Designing an antibody Fv against a YciI family protein

The target is a YciI family protein from Gammaproteobacteria: MATFLVVLSRDTDVSDDMITAHRAFLADLRAEKRLGLAGPFKDVRGGAYILEAETLSMAQEEAARDPLISEGIAQATVHEWAAHA

The starting Fv, with heavy (H:) and light (L:) chains each numbered sequentially: VH: QVQLVQSGAEVKKPGASVKVSCKASGYIYKYSFMHWVRQAPGQRLEWMGWIIPWFGTTRYSQKFQDRVTITRDTSTTTAYMELSSLRSEDTAVYYCALPYFTRGGTLIHIWGQGTMVTVSS VL: DIVMTQSPDSLAVSLGERATINCKSSQSLLNKQLQIESLAWYQQKPGQPPNLLIYWASKRASGVPDRFSGSGSGTDFTLTISSLQAEDVAVYYCHQTGSLPKTFGGGTKVEIK

Predicted complex (target, then binder):
Amino acid sequence: MATFLVVLSRDTDVSDDMITAHRAFLADLRAEKRLGLAGPFKDVRGGAYILEAETLSMAQEEAARDPLISEGIAQATVHEWAAHA
Amino acid sequence: QVQLVQSGAEVKKPGASVKVSCKASGYIYKYSFMHWVRQAPGQRLEWMGWIIPWFGTTRYSQKFQDRVTITRDTSTTTAYMELSSLRSEDTAVYYCALPYFTRGGTLIHIWGQGTMVTVSS
Amino acid sequence: DIVMTQSPDSLAVSLGERATINCKSSQSLLNKQLQIESLAWYQQKPGQPPNLLIYWASKRASGVPDRFSGSGSGTDFTLTISSLQAEDVAVYYCHQTGSLPKTFGGGTKVEIK
């Protein structure tokens, strides 16, 4: 398992219903114990979440399953993160 | 697994409206996006829009946005696509489709059987 | 709108031989950040709805036989049926999902020679 930072960005506003679909995707990851900290940015559109996956390719595929991404509403980048306390 | 069952074939005159139903026989994941797609005879498939049935939230193709309305009835697990101001070029089979990713990460597509709408002058 | 162009329009192939279908998009379908090609392939038999074969250009959908494979990137994509079977007679469509409106190719009819 490695740690990945997923950064979400969008050019336009998303409806509350679309945000709820995104949070349901995150809740599934949380239930599988693969989600770390997650939340929106306070200063710009978008947000970030921490994802546990075996490889960068698997993390990228997981991010692509987010309904905001698969429906073309938002964009994501995925970074393997050597984070330390 | 969910099955999608659509209403029967319709014959319409130009200028009329048609309302096609799509009923889920089984559980729809609350936040799924249900798509509407049409196919004129011998022609390619054409995306019309989607609805999130749980919320009623929609997005339409710009081509159809002035004539299409997609709705749902939460009490019956049924979605509807209404196309107004029908023209002969609207003659097509209309499909509802429900793509989603399984817990194993695999994409599944469920399609309704299709509804033939014939617009004849 | 992203225009999807398929070739050939029709293809006749002997049983057990390879069928190759090409699809070209007017814009790149690569999500550079996620390394995902937003390209799918569908099979449609007469009187039936489309059936998903391939997504993300090369991933087989559940239950799709190994003889179906997808390849390509950017704007050029290929569906290959390695050993054509009688039940593979159908029209095949490519489909892009990376940009709205979602658009389809014109289709390729595959027949037994």

All structures and binding effects here are inferred by computation, not observed in experiments.

1. Q: The swap H:F33L replaces a ring in CDR-H1 that rests against target Pro67 and Glu71. Is predicted binding better, worse or the same compared with the starting design? A: Far worse, so the starting design remains the current lead. The variant cannot be placed reliably on the target. Leucine is still hydrophobic, which suggests that this spot needs the broad, flat face of a ring as well.

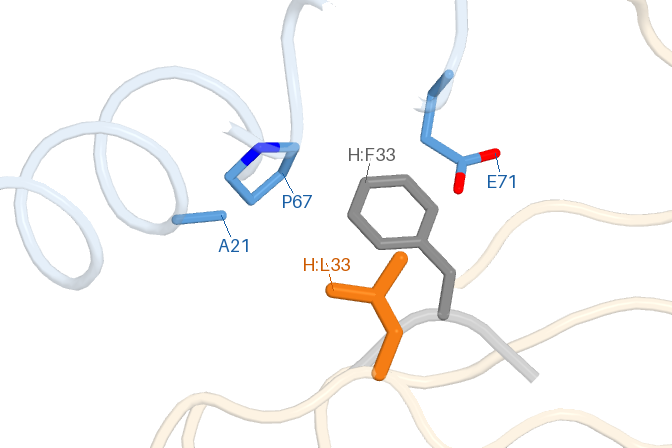
H:F33L beside target Ala21, Pro67 and Glu71, with the old side chain gray, the new one orange and target residues blue. The close-ups each come from a single predicted structure, whose polar contacts are dashed; a bond that most other predictions lack is treated as absent in the text.

2. Q: This round combines H:Y29R, H:Y31F and L:L34I. H:Tyr29 grazes target Ala24 and Asp28, H:Tyr31 lies against Thr20, Ala21 and Ala24, and L:Leu34 nestles among Gln60, Ala63, Ala64 and Ala76. Where should the variant rank in predicted binding? A: Below the current lead, which stays. H:Arg29 forms a salt bridge with target Asp28 and L:Ile36 reaches Ala64, but H:Phe31 loses Thr20, L:Ile34 loses Ala63, and L:Gln33 gives up its backbone hydrogen bond to Gln60. These losses may outweigh the new charge pair, though no single swap can be blamed.

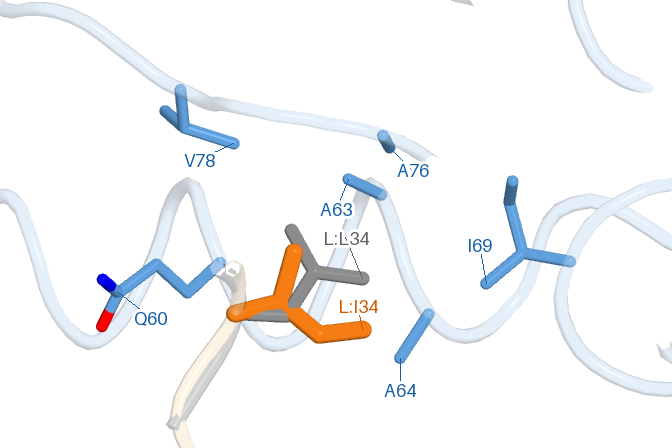
L:L34I with target Gln60, Ala63, Ala64 and Ala76.

3. Q: Consider H:F33Y, H:F101P and L:G98A. H:Phe33 meets target Pro67 and Glu71, H:Phe101 in CDR-H3 leans on Arg65, and L:Gly98 has no lasting contact. Might this variant be expected to bind more poorly? A: Yes, much poorer binding is expected, and the swaps are dropped. No dependable complex emerges. An added hydroxyl could crowd the site at H:33, and proline both removes a ring and constrains CDR-H3, but these effects cannot be separated.

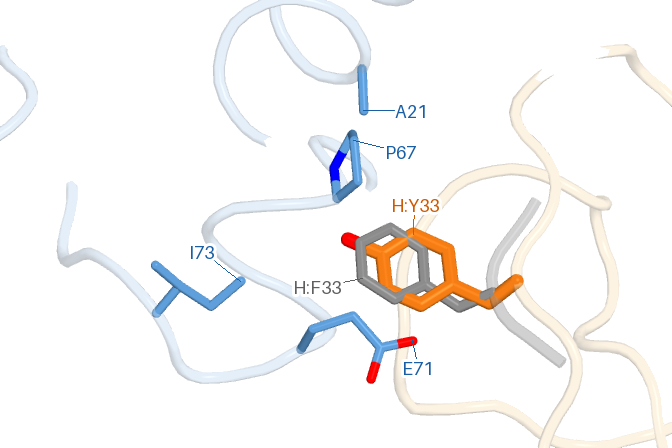
H:F33Y laid onto the earlier design's pose, near target Ala21, Pro67, Glu71 and Ile73.

4. Q: H:F33I alone puts a branched side chain in place of the ring against target Pro67 and Glu71. Does predicted binding rise, fall or hold? A: It falls sharply, and the current lead stands. H:Ile33 keeps target Glu71 and, along with H:Ile52, touches Met18, but it no longer reaches Pro67. Taken with leucine, this suggests that an aliphatic side chain cannot cover the surface the way phenylalanine does.

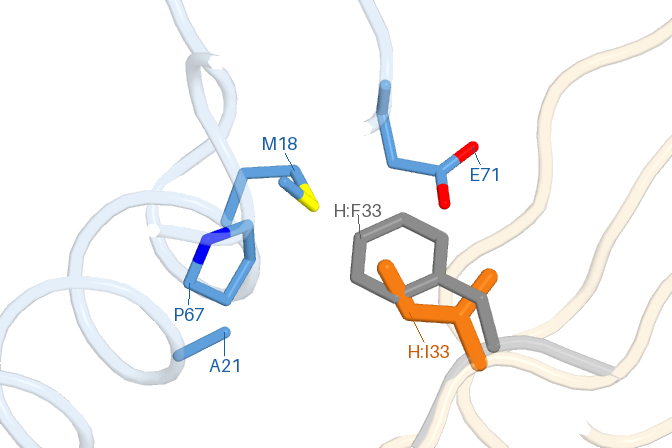
H:F33I with target Met18, Ala21, Pro67 and Glu71.

5. Q: Next come H:F33H, L:L34V and L:K102N. H:Phe33 contacts target Pro67 and Glu71, L:Leu34 sits among Gln60, Ala63, Ala64 and Ala76, and L:Lys102 forms a salt bridge with Glu71. How should the variant rank for binding? A: Far below the current lead in the prediction, so it is set aside. Its position on the target is uncertain. A more polar ring, a shorter hydrophobic side chain and a lost positive charge could each contribute.

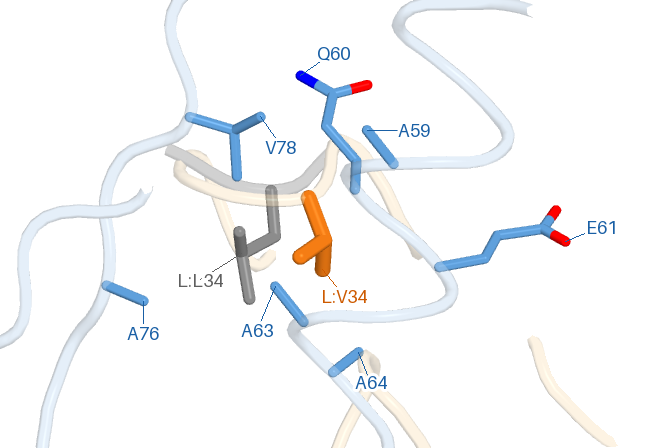
L:L34V laid onto the earlier design's pose, near target Gln60, Ala63, Ala64 and Ala76.

6. Q: H:Y29V removes a CDR-H1 ring that only brushes target Ala24 and Asp28. Should we expect weaker binding? A: No, binding is predicted to be similar, and the current lead is kept. H:Val29 makes no persistent contact, so the tyrosine's light touch probably contributes little.

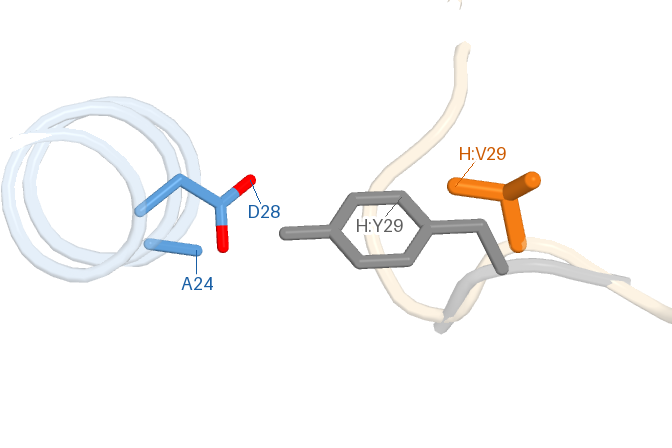
H:Y29V near target Ala24 and Asp28.

7. Q: Take H:P99R, L:Q33N and L:K102R. H:Pro99 has no stable contact, L:Gln33 touches target Thr77 and makes a backbone hydrogen bond to Gln60, and L:Lys102 pairs with Glu71. Is modelled binding better, worse or the same? A: About the same, so nothing is carried forward. Both arginines form salt bridges with target Glu71, while H:His35 loses its hydrogen bond there. L:Asn33 keeps only Thr77. H:Tyr31 trades target Thr20 for Phe25, Pro67 and a hydrogen bond to Asp28. Gains and losses may cancel, with the extra charge at Glu71 merely replacing an existing partner.

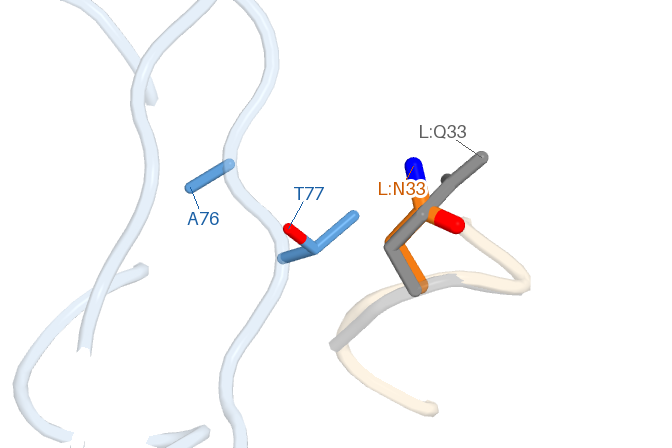
L:Q33N beside target Ala76 and Thr77.

8. Q: H:W50Y shrinks the CDR-H2 ring system that lies against target Met18. Where does the variant fall in the predicted ranking? A: Far below the current lead, and it is discarded. H:Tyr50 holds no consistent contact and the binder shifts, losing the H:Tyr31 contact with target Thr20 and the L:Gln33 backbone hydrogen bond to Gln60. Tryptophan's bulk seems to help seat the whole Fv, since the effects reach both chains.

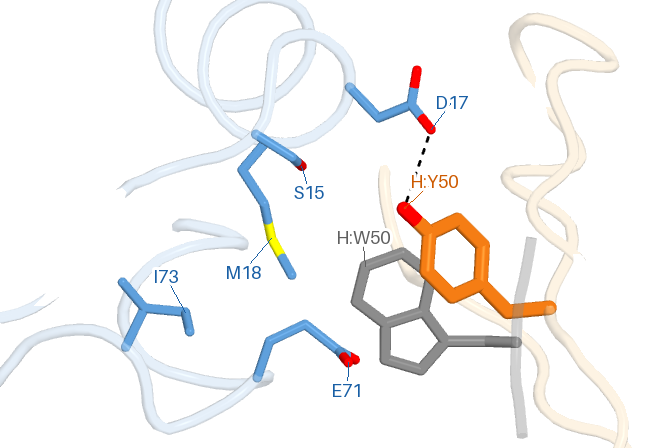
H:W50Y with target Asp17, Met18, Glu71 and Ile73.

9. Q: This round joins H:Y29V, H:H35Y and L:L34I. H:Tyr29 skims target Ala24 and Asp28, H:His35 hydrogen-bonds to Glu71, and L:Leu34 contacts Gln60, Ala63, Ala64 and Ala76. Might binding be expected to suffer? A: Yes, it is predicted to suffer badly, leaving the current lead in place. The model finds no trustworthy arrangement. H:Y29V is neutral alone and L:L34I appears in the milder setback of round 2, so the bulkier H:Tyr35 near target Glu71 is a plausible suspect, though it is never tested alone.

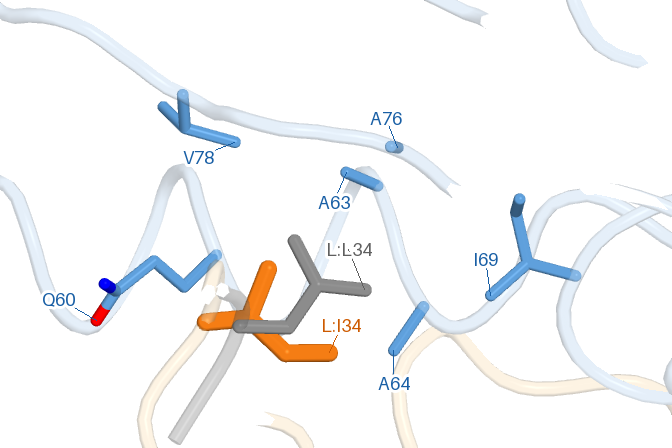
L:L34I laid onto the earlier design's pose, near target Gln60, Ala63, Ala64 and Ala76.

10. Q: L:N31D adds a negative charge in CDR-L1, where L:Asn31 has no regular target contact. Is predicted binding stronger, weaker or unchanged? A: Essentially unchanged, and the swap is not kept. L:Asp31 also stays out of contact, which probably explains the indifference. Nearby L:Leu34 loses target Ala63 at no evident cost.

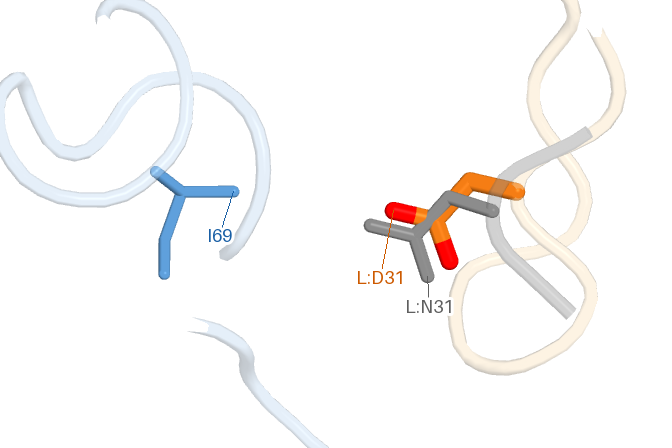
L:N31D with target Ile69.

11. Q: L:I36V trims one carbon from a CDR-L1 side chain resting on target Glu61. How should it rank against the current lead? A: Below it in predicted binding, so isoleucine stays. L:Val36 touches target Ala64 instead of Glu61. The extra reach may let isoleucine cover the nonpolar stem of that glutamate.

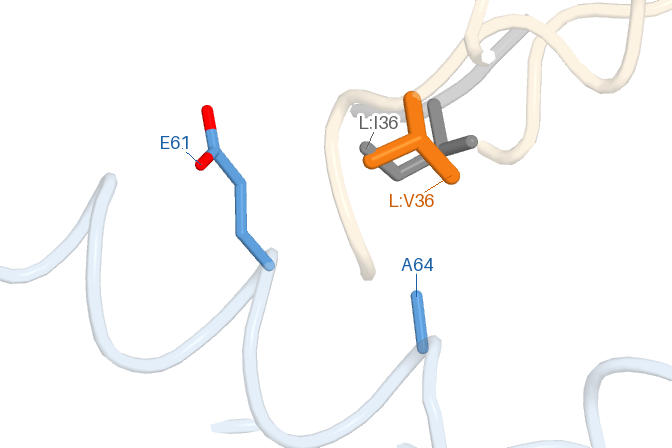
L:I36V with target Glu61 and Ala64.

12. Q: H:Y31K puts a flexible, positive side chain where a ring lies along target Thr20, Ala21 and Ala24. Might the variant be expected to bind more poorly? A: No, it is predicted to bind better and becomes the current lead. H:Lys31 keeps target Ala21, reaches Phe25 and forms a salt bridge with Asp28, while H:Ile52 picks up Met18. Lysine probably suits this helix because its carbon chain covers nonpolar surface while its charged tip meets the acid.

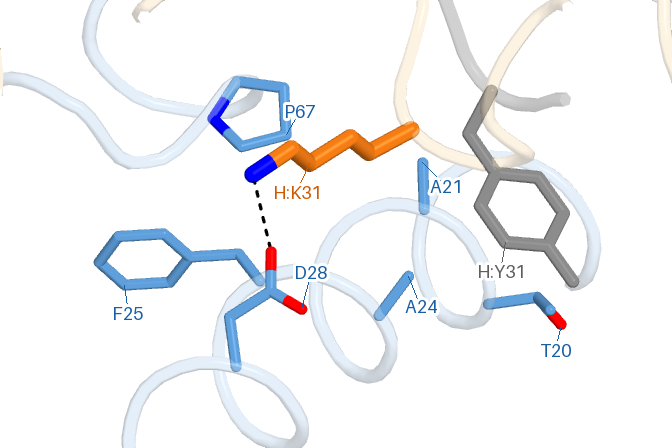
H:Y31K with target Thr20, Ala21, Ala24, Phe25, Asp28 and Pro67.

13. Q: Now try H:F101Y, L:Q35Y and L:K59L. H:Phe101 lies against target Arg65, L:Gln35 just grazes Gln60, and L:Lys59 in CDR-L2 forms a salt bridge with Glu61. Is computed binding better, worse or the same? A: Far worse, so the current lead still carries only H:Y31K. Both tyrosines keep their predecessors' contacts, but L:Leu59 merely brushes target Glu61. H:Trp50 gains a hydrogen bond to Glu71 as H:His35 loses its own, H:Phe33 loses target Ile73, and H:Ile52 loses Met18. The broken salt bridge is a likely cost, although it is not isolated.

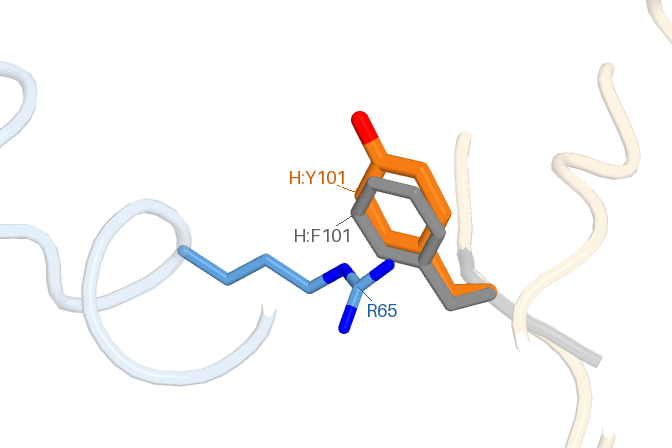
H:F101Y beside target Arg65, with the old binder laid onto the new pose.

14. Q: This round groups H:F101Y, L:L29V and L:Q33N. H:Phe101 meets target Arg65, L:Leu29 has no sustained contact, and L:Gln33 now touches only Thr77. Where should the variant rank in predicted binding? A: Above the current lead, and all three swaps are carried forward. H:Tyr101 keeps target Arg65, L:Val29 remains out of contact, and L:Asn33 lightly brushes Gln60, Gln75, Ala76 and Thr77. H:Lys31 gains Ala24, and H:Trp50 hydrogen-bonds to Glu71. The contacts do not reveal which swap helps, but the result suggests that H:F101Y alone does not explain round 13.

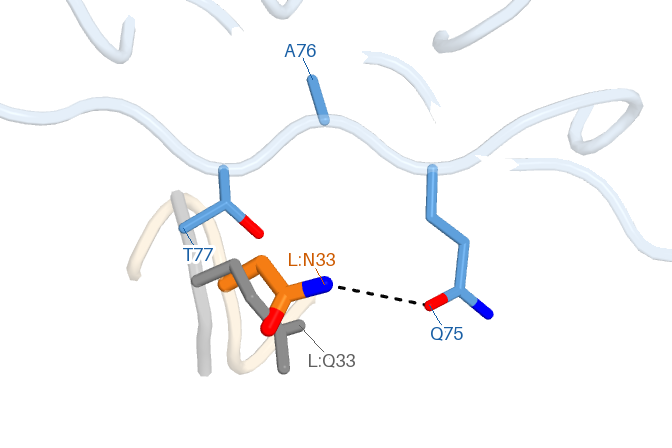
L:Q33N with target Gln75, Ala76 and Thr77.

15. Q: L:L100Y places a ring in CDR-L3, where L:Leu100 has no firm target contact. Is poorer binding to be expected? A: No, predicted binding is similar, and the current lead is retained. L:Tyr100 lies against target Glu71 and Gly72 and hydrogen-bonds to the Glu71 backbone, but H:Trp50 loses its hydrogen bond to that residue. As in round 7, a new partner for Glu71 seems to come at the expense of an old one.

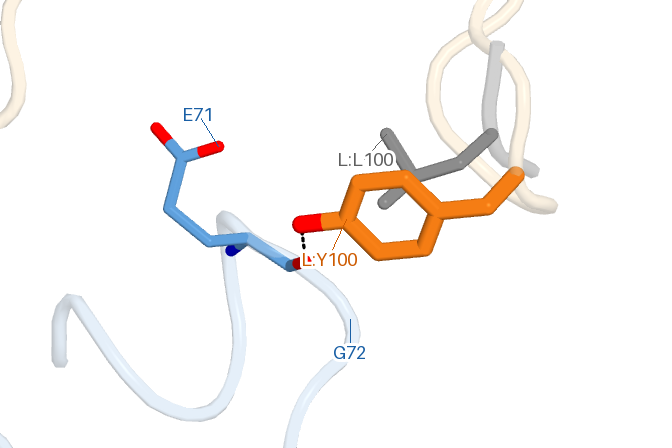
L:L100Y with target Glu71 and Gly72.

16. Q: H:I52L moves the branch point of a CDR-H2 side chain touching target Met18. Does predicted binding improve, decline or stay level? A: It improves, making this the current lead. H:Leu52 still touches target Met18. H:Trp50 now also rests against Glu71, H:Arg59 hydrogen-bonds to the Glu71 backbone, and H:Lys31 exchanges Ala24 for Pro67. Leucine's shape may let the neighboring residues settle more closely onto the target.

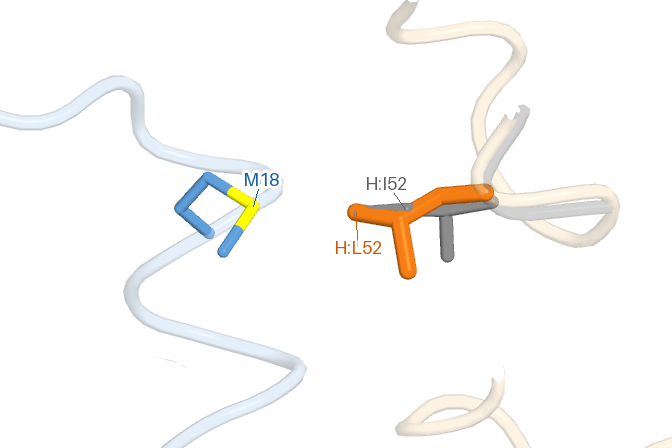
H:I52L beside target Met18.

The best design overall carries H:Y31K, H:I52L, H:F101Y, L:L29V and L:Q33N. It is predicted to bind far better than the start, with a confidently modelled interface.

Its sequence is: VH: QVQLVQSGAEVKKPGASVKVSCKASGYIYKKSFMHWVRQAPGQRLEWMGWILPWFGTTRYSQKFQDRVTITRDTSTTTAYMELSSLRSEDTAVYYCALPYYTRGGTLIHIWGQGTMVTVSS VL: DIVMTQSPDSLAVSLGERATINCKSSQSVLNKNLQIESLAWYQQKPGQPPNLLIYWASKRASGVPDRFSGSGSGTDFTLTISSLQAEDVAVYYCHQTGSLPKTFGGGTKVEIK

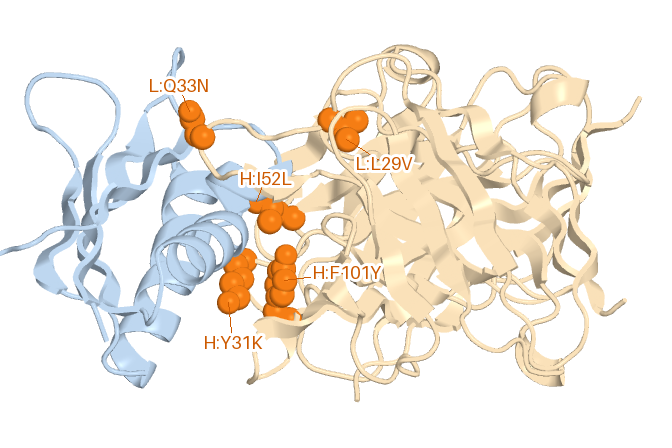
The whole final complex, with the target pale blue, the binder pale orange and side chains that differ from the start as orange spheres.

What does this target want from a binder? The predictions favor a hydrophobic center, with phenylalanine at H:33 against target Met18, Pro67 and Glu71, tryptophan at H:50, and leucine at H:52 on Met18. Around it, they favor positive side chains facing the target's acids: H:Lys31 at Asp28, L:Lys59 at Glu61 and L:Lys102 at Glu71. Of these, only H:Lys31 is tested by a lone swap. Glu71 also takes hydrogen bonds from H:Trp50 and H:Arg59.

The favored design holds target Arg65 with an aromatic ring at H:101, the H:Gly105 backbone and L:Trp56. It covers the target surface around Gln60, Glu61 and Ala64 with the nonpolar L:Leu34 and L:Ile36. H:Phe55 rests on target Asp17 and Thr20, and H:Thr57 hydrogen-bonds to Asp17.

The predictions argue against replacing H:Phe33, shrinking H:Trp50 or shortening L:Ile36. Less certainly, because these swaps come only in groups, they discourage changing L:Leu34, enlarging H:His35 or removing the lysine charges. Valine at H:29 and aspartate at L:31 appear tolerated, while extra partners for target Glu71 offer no predicted gain where they displace an existing bond.